The target was a phage associated protein from Pseudomonadota, possibly a single domain of it.

Target sequence: MTVRIKGVTVELNGADYVIPPIALGALEQLQERIGSFDGNAADAGQISTVIDCAHAALKRNYPDLTREEAADLIDIGNMNEVFAAVMDVSGLKRKEQEAAQAGEARAAD

Starting minibinder sequence: SPSEGEAFAFLFRVLREAYRRIEDQERRMEIWYEAMEAFSAFMRGEISGDELERRFRELLRRI

The predicted pose of the binder on its target:
Amino acid sequence: MTVRIKGVTVELNGADYVIPPIALGALEQLQERIGSFDGNAADAGQISTVIDCAHAALKRNYPDLTREEAADLIDIGNMNEVFAAVMDVSGLKRKEQEAAQAGEARAAD
Amino acid sequence: SPSEGEAFAFLFRVLREAYRRIEDQERRMEIWYEAMEAFSAFMRGEISGDELERRFRELLRRI
Repeated sequence: MTVRIKGVTVELNGADYVIPPIALGALEQLQERIGSFDGNAADAGQISTVIDCAHAALKRNYPDLTREEAADLIDIGNMNEVFAAVMDVSGLKRKEQEAAQAGEARAAD
Repeated sequence: SPSEGEAFAFLFRVLREAYRRIEDQERRMEIWYEAMEAFSAFMRGEISGDELERRFRELLRRI
């Protein structure tokens, strides 16, 4: 499958998904939801927020993916990695740094 | 030393406090970026859980 947007590849339920950066509009809505969390119910709200964020990001490359399907892909074992991948602004920085290092190595040779 | 679940919960607390207490969007994103970078480094094993907690506590004090 050809993906439209480059991103972080994560294995979910035995299949690879390319998770692109979350769109800025979705990021703004996420910030508002996180700011409204009830501290005592944070775990349940955190899980739901991870699913919604992952779904918003994944839809950019997998437009037919439903929220229910995204919720089925994410479990307690992978939710930290999924959220980190969705929110990993430094992932673009790391990829640029790795590409620059590879280019420098070739030029030095 | 926090478990991965405890670290994740602490991350969300930092993100929530940044949104609630910082009005300037640029400052919010700086805190968010630093929190996510530290969390990602912890998940990759590049920093210890104790170091992650130190960075999160410092971020909370900057808010």

All structures and outcomes described here are predictions from a structural model, and none was verified by measurement.

Put simply, the first candidate, F12V, was predicted to make the binder stick less tightly. Phe12, in the binder's first helix, had rested against the target's Ile34, Phe37, Gln46, Val50 and Phe83. With valine, the model found no reliable placement for the binder. The short, branched side chain probably could not span this largely hydrophobic patch. The starting design remained the incumbent.

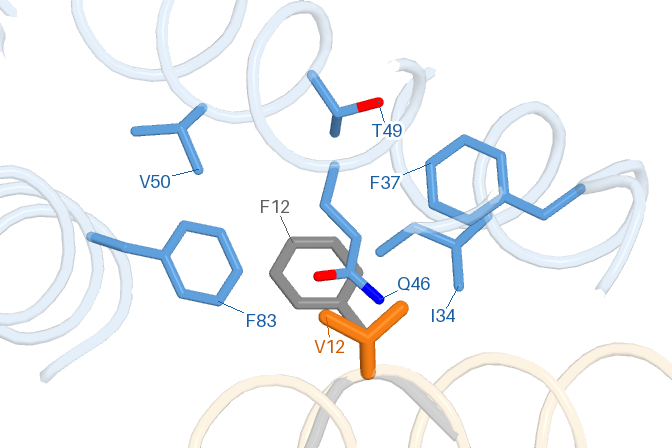
F12V overlaid on the earlier pose near target Ile34, Phe37 and Phe83, with the old side chain gray, the new one orange and target residues blue. Each close-up shows one of several predicted models, with close polar atoms joined by dashes; the text goes by what most predictions agree on, which may be fewer bonds.

E4R+F8M greatly improved predicted binding and became the incumbent. In the first helix, Glu4 had made a backbone hydrogen bond with target Asn80, whereas Arg4 had no lasting partner. Met8 kept the target's Asn80 and Phe83 but exchanged Val50 and Met79 for Ala84. The whole binder shifted: its Leu11 and Phe12 reached target Met87, and its Arg28 hydrogen-bonded to target Gln31. Meanwhile, its Leu11, Phe12 and Leu15 left the target's Phe83, Gln46 and Ile34, respectively. This candidate alone could not show which edit mattered.

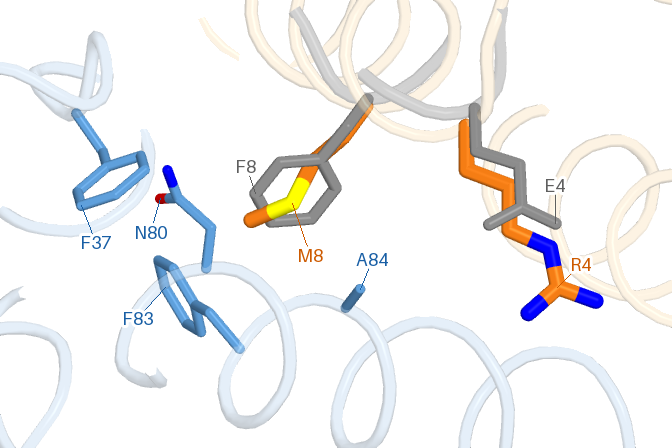
E4R+F8M near target Phe37, Asn80, Phe83 and Ala84, with the old binder overlaid on the new pose.

For M8F, the computed verdict was a gain. The restored phenylalanine kept methionine's contacts with the target's Asn80, Phe83 and Ala84 and added Phe37, suggesting that a flat ring filled this aromatic neighborhood better. The new incumbent differed from the start only by E4R, which isolated that edit as the source of the earlier gain. Since Arg4 had shown no steady contact, its effect was presumably indirect.

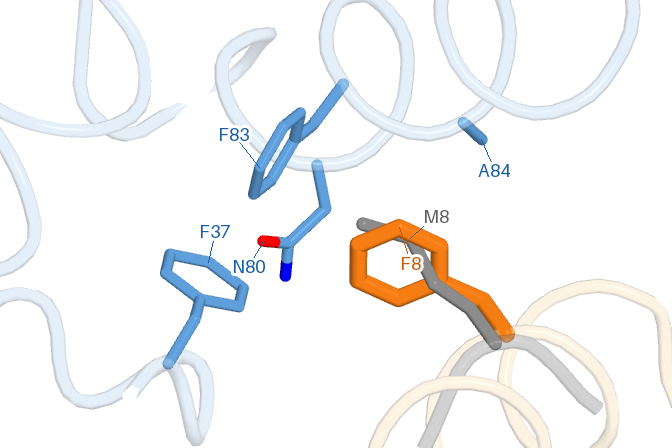
M8F beside target Phe37, Asn80, Phe83 and Ala84.

The candidate R28G was classified as strongly affinity-reducing in the model. Arg28, in the binder's second helix, had hydrogen-bonded to target Gln31, and the glycine variant had no dependable pose. Glycine both removes the hydrogen-bonding side chain and tends to destabilize helices, so either effect could have contributed. The edit was dropped.

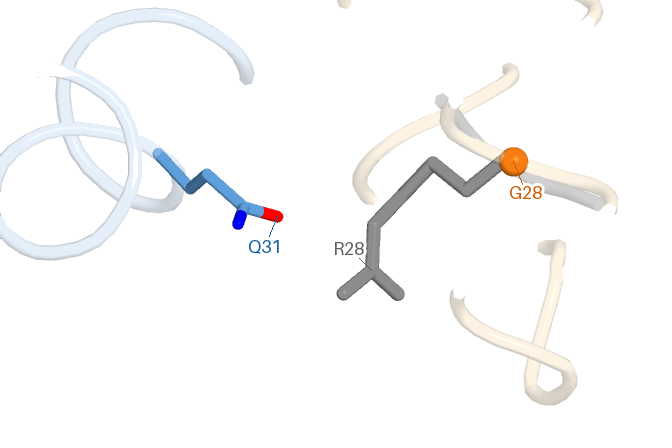
R28G overlaid on the earlier pose beside target Gln31.

Variant Y19F was predicted to lower affinity sharply and was rejected. Tyr19, in the first helix, had lain against Gln31, Glu32 and Gly35 on a target helix. Removing just its hydroxyl left the binder without a convincing placement. That group may suit these polar neighbors, although no specific hydrogen bond accounted for the loss.

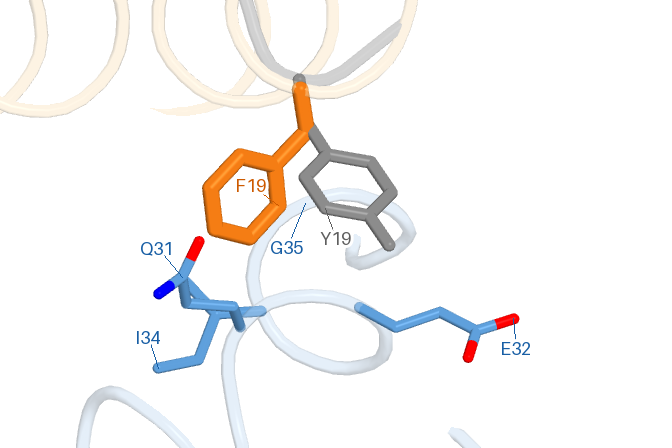
Y19F overlaid on the earlier pose near target Gln31, Glu32 and Gly35.

In plain terms, Y19R was expected to make the binder hold on far less tightly. Arg19 formed a salt bridge with target Glu32, hydrogen-bonded to its backbone and still touched Gly35, while binder Phe12 picked up target Ile34. However, tyrosine's contact with target Gln31 disappeared. An exposed charge pair apparently could not replace the ring lying along the helix, so Tyr19 stayed.

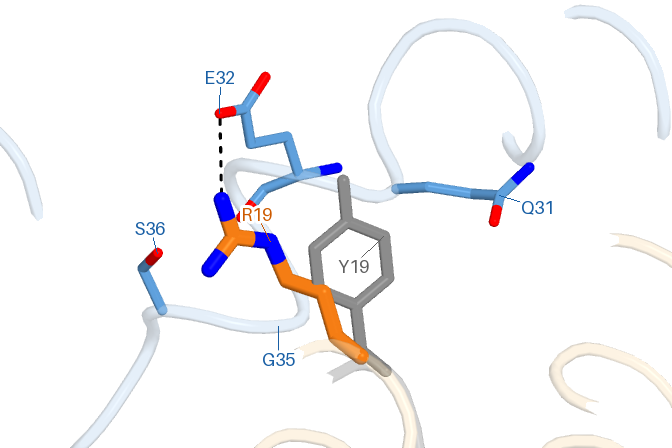
Y19R beside target Gln31, Glu32, Gly35 and Ser36.

F12M improved predicted binding and was carried forward. In the incumbent, Phe12 had touched the target's Phe37, Phe83 and Met87, and Met12 kept only the phenylalanines. The contacts alone did not explain the gain. Methionine may have offered the reach that valine lacked, with more freedom than a rigid ring to settle between aromatic neighbors.

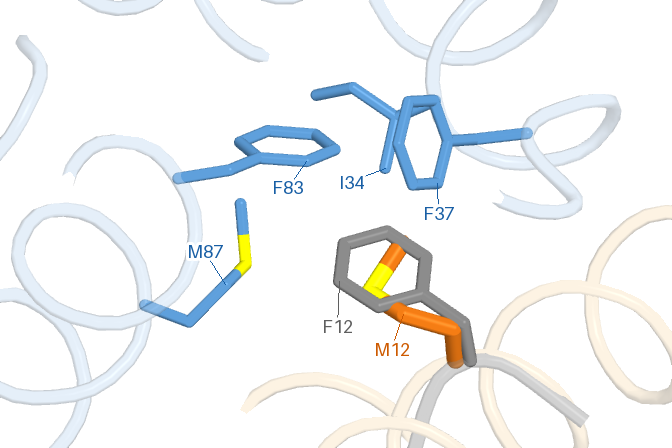
F12M among target Ile34, Phe37, Phe83 and Met87.

The modelled verdict on F8W was a large loss. Trp8 kept the target's Phe83 and Ala84 but traded Asn80 for Met87, and binder Phe39 lost its own contact with that methionine. The larger ring probably crowded a space that phenylalanine already filled well. The incumbent kept Phe8.

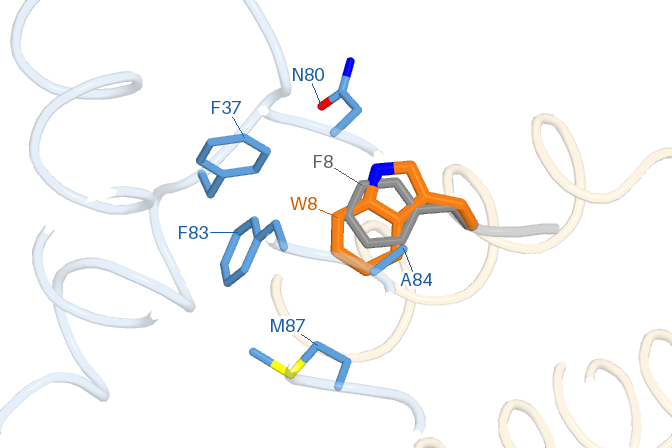
F8W among target Phe37, Asn80, Phe83, Ala84 and Met87.

Y19F, now tried on the incumbent carrying Met12, was again classed as strongly affinity-reducing by the model. Tyr19 had still been lying against the target's Gln31, Glu32 and Gly35, and phenylalanine again gave no trustworthy pose. The repeat strengthened the inference that the hydroxyl mattered, and the edit was discarded.

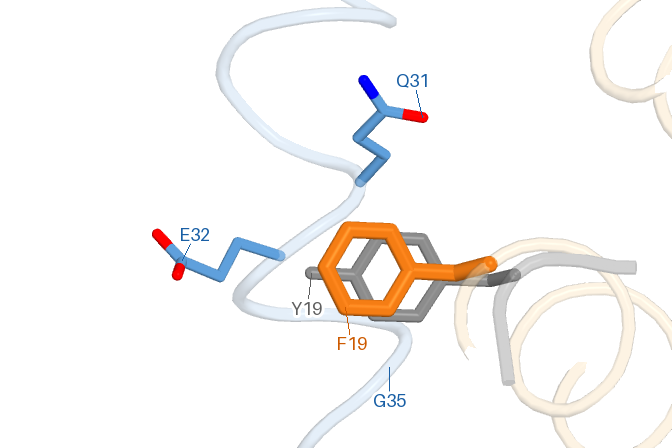
Y19F beside target Gln31, Glu32 and Gly35.

Variant R44K was annotated as markedly affinity-lowering in the prediction. Arg44, in the second helix, had formed a salt bridge with target Asp88 and leaned on Leu92. Lysine preserved the charge but held neither partner steadily. Arginine's longer reach and broad guanidinium group probably mattered more than charge alone, and Arg44 was retained.

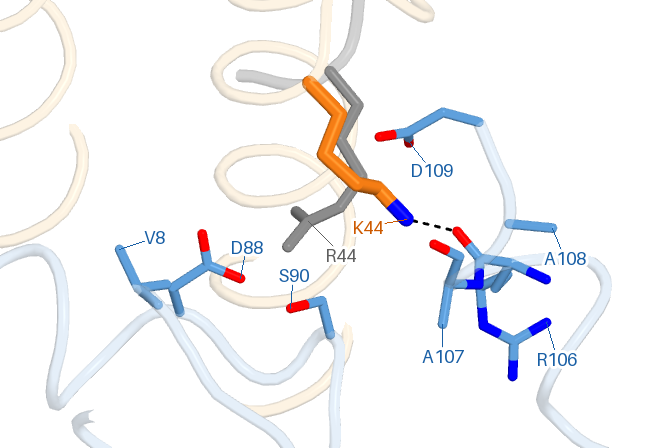
R44K with nearby target residues including Asp88 and Ser90.

Simply put, Y19H+W32F was predicted to loosen the binder's grip greatly. Tyr19 had covered the target's Gln31, Glu32 and Gly35, while Trp32, from the second helix, covered Gln31, Ile34 and Gly35. With both rings made smaller, the binder could not be placed with confidence. Reduced coverage of that target helix was a plausible cause, but neither edit could be singled out. The pair was rejected.

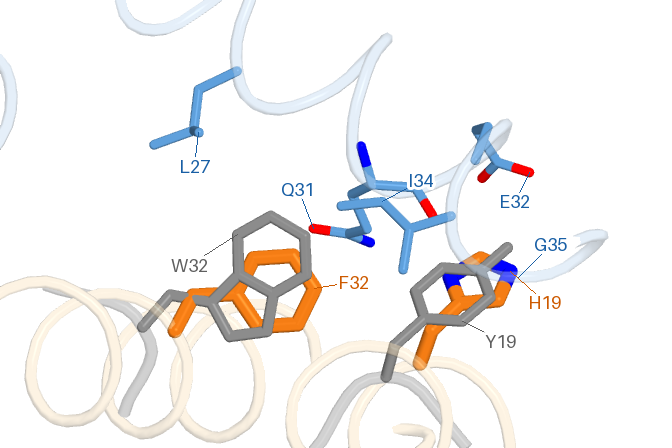
Y19H+W32F near target Leu27, Gln31, Glu32, Ile34 and Gly35.

Y19A severely weakened predicted binding and was not kept. Alanine suits a helix, but its methyl group could hardly cover the target's Gln31, Glu32 and Gly35 as tyrosine had, and no reliable pose emerged. Together with the phenylalanine and arginine results, this suggested that the position needed both a ring and a polar tip.

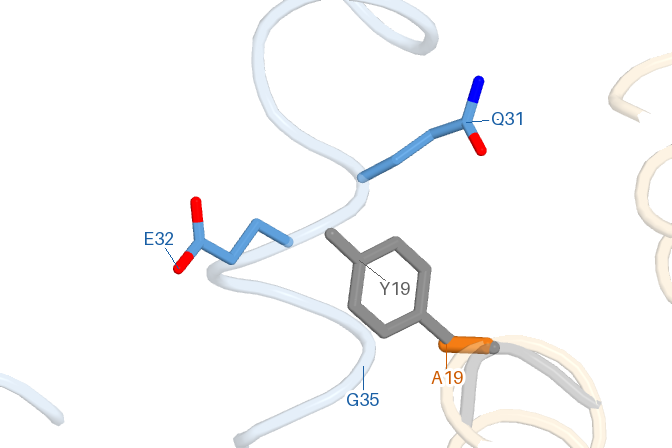
Y19A overlaid on the earlier pose near target Gln31, Glu32 and Gly35.

For R16Q+Y19A, the computed verdict was a heavy loss. Arg16, in the first helix, had touched target Gly35 and hydrogen-bonded to the backbone of Phe37 in the adjoining loop. The candidate replaced it with the shorter glutamine, removed the Tyr19 ring, and had no credible placement. Because Y19A alone had already done comparable damage, this said little about Gln16. The incumbent stood.

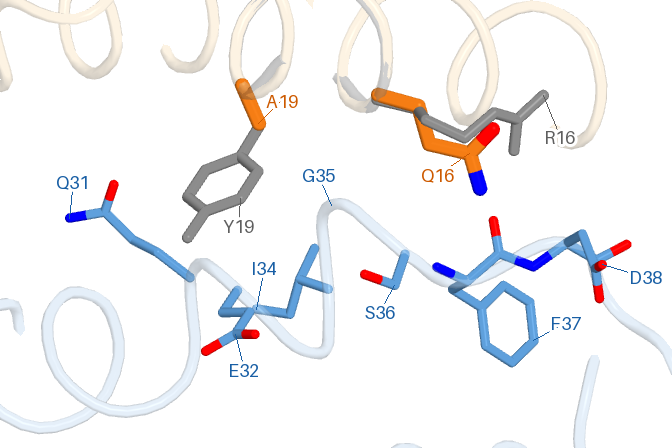
R16Q+Y19A overlaid on the earlier pose near target Gln31, Glu32, Gly35 and Phe37.

The candidate Y33T was classified as affinity-enhancing in the model and became the incumbent. Tyr33, in the second helix, had rested on the target's Leu24 and Leu27, whereas Thr33 made no persistent contact. Losing that packing did not explain the gain. Perhaps removing a bulky ring let the rest of the helix sit more comfortably.

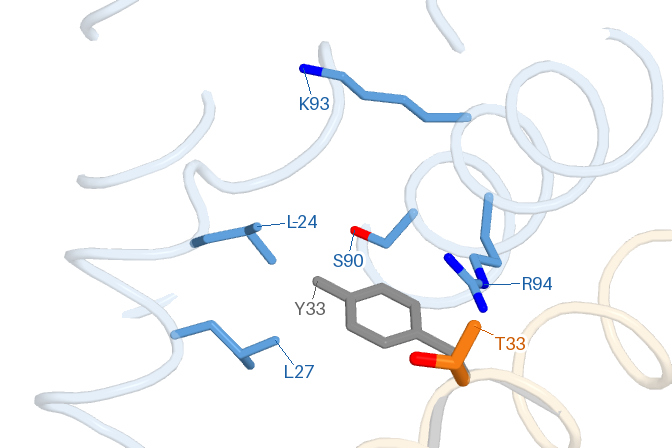
Y33T near target Leu24, Leu27, Ser90, Lys93 and Arg94.

Variant R16L+S40H was predicted to be strongly affinity-lowering, and its pose was unresolved. Leucine could not reproduce Arg16's hydrogen bond to the backbone of target Phe37. Ser40, in the second helix, had nestled against the target's Asp88 and Gly91, hydrogen-bonding to both the side chain and backbone of Asp88, where histidine may have been too bulky. Either edit could have been responsible, and neither was kept.

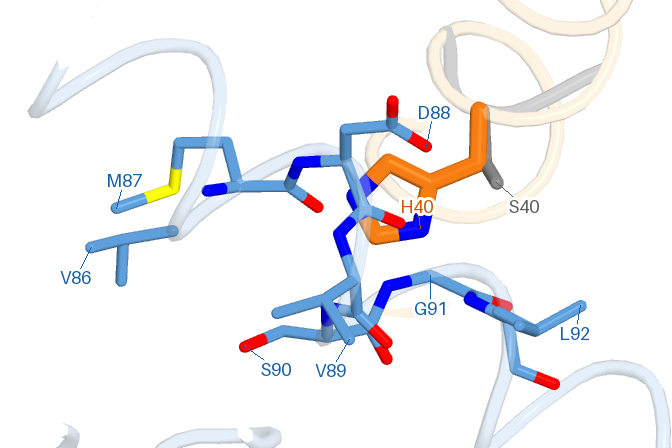
S40H overlaid on the earlier pose near target Asp88, Gly91 and Leu92.

Put plainly, F39M+E46D was expected to make the binder stick much less tightly. Phe39, in the second helix, had packed against the target's Ala84, Met87 and Asp88, while Glu46 sat in a binder loop with no regular target partner. The candidate yielded no dependable pose and was set aside. Losing the ring seemed the likelier cause, though an effect on the loop could not be excluded.

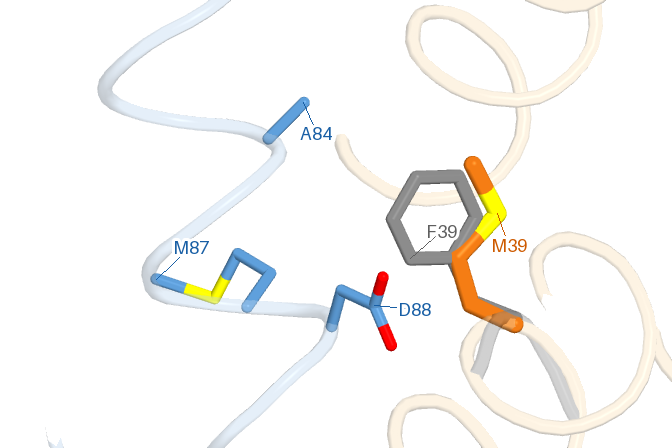
F39M overlaid on the earlier pose near target Ala84, Met87 and Asp88.

F8S greatly weakened predicted binding, leaving the incumbent unchanged. Phe8 had packed against the target's Asn80, Phe83 and Ala84, and with small, polar serine the binder found no convincing position. The site appeared to need a hydrophobic side chain of the right size: serine offered too little, tryptophan too much, and methionine fitted less well than phenylalanine.

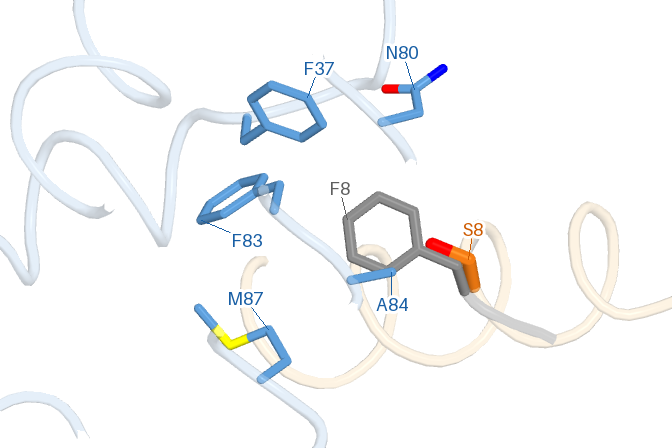
F8S overlaid on the earlier pose near target Asn80, Phe83 and Ala84.

The modelled verdict on M36I was a large loss. Met36, in the second helix, had packed against target Met87. Isoleucine kept that contact and added Val89, so the contacts gave no clear reason for the decline. Its branching close to the backbone may have fitted poorly where methionine could bend. Met36 was retained.

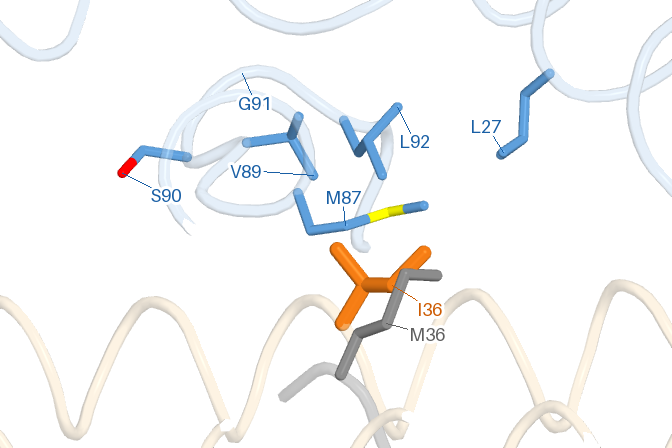
M36I near target Leu27, Met87 and Val89.

The best design overall carried E4R+F12M+Y33T. It was predicted to bind far better than the starting design, with a confidently modelled interface.

Final sequence: SPSRGEAFAFLMRVLREAYRRIEDQERRMEIWTEAMEAFSAFMRGEISGDELERRFRELLRRI

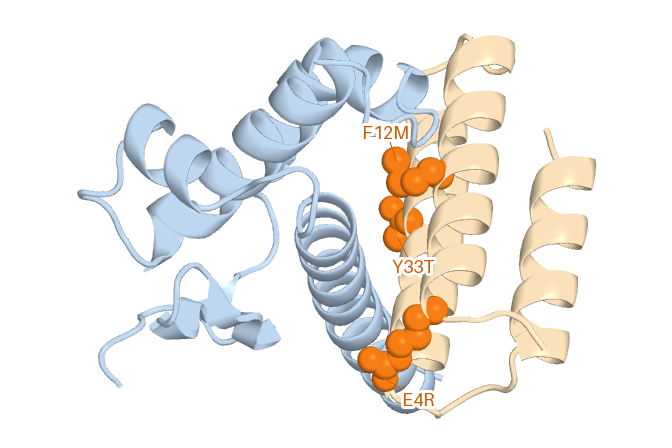
The final complex, with the target pale blue, the binder pale orange and side chains that differ from the start shown as orange spheres.

Taken together, the predictions favored a well-fitted hydrophobic center against the target's Phe37, Phe83, Ala84 and Met87. The binder supplied it with Phe8, Leu11, Met12, Met36 and Phe39. Position 8 did best with phenylalanine, and positions 12 and 36 with long, flexible methionine.

Along the target's Gln31 to Gly35 stretch, the predictions favored tyrosine at binder position 19, complete with its hydroxyl, and a hydrogen bond from binder Arg28 to target Gln31. At target Asp88, they favored a salt bridge from binder Arg44. The binder's Arg16, Trp32, Phe39 and Ser40 also carried the interface, but they were only changed in paired edits, so their individual requirements remained uncertain. Away from direct contact, arginine was preferred to glutamate at binder position 4, and threonine to tyrosine at 33.

The predictions argued against tryptophan or serine at binder position 8, β-branched side chains at 12 or 36, glycine at 28, lysine at 44, and every tested replacement of Tyr19. They also cautioned against judging an edit by the contacts it added, since fit appeared to matter more on this target.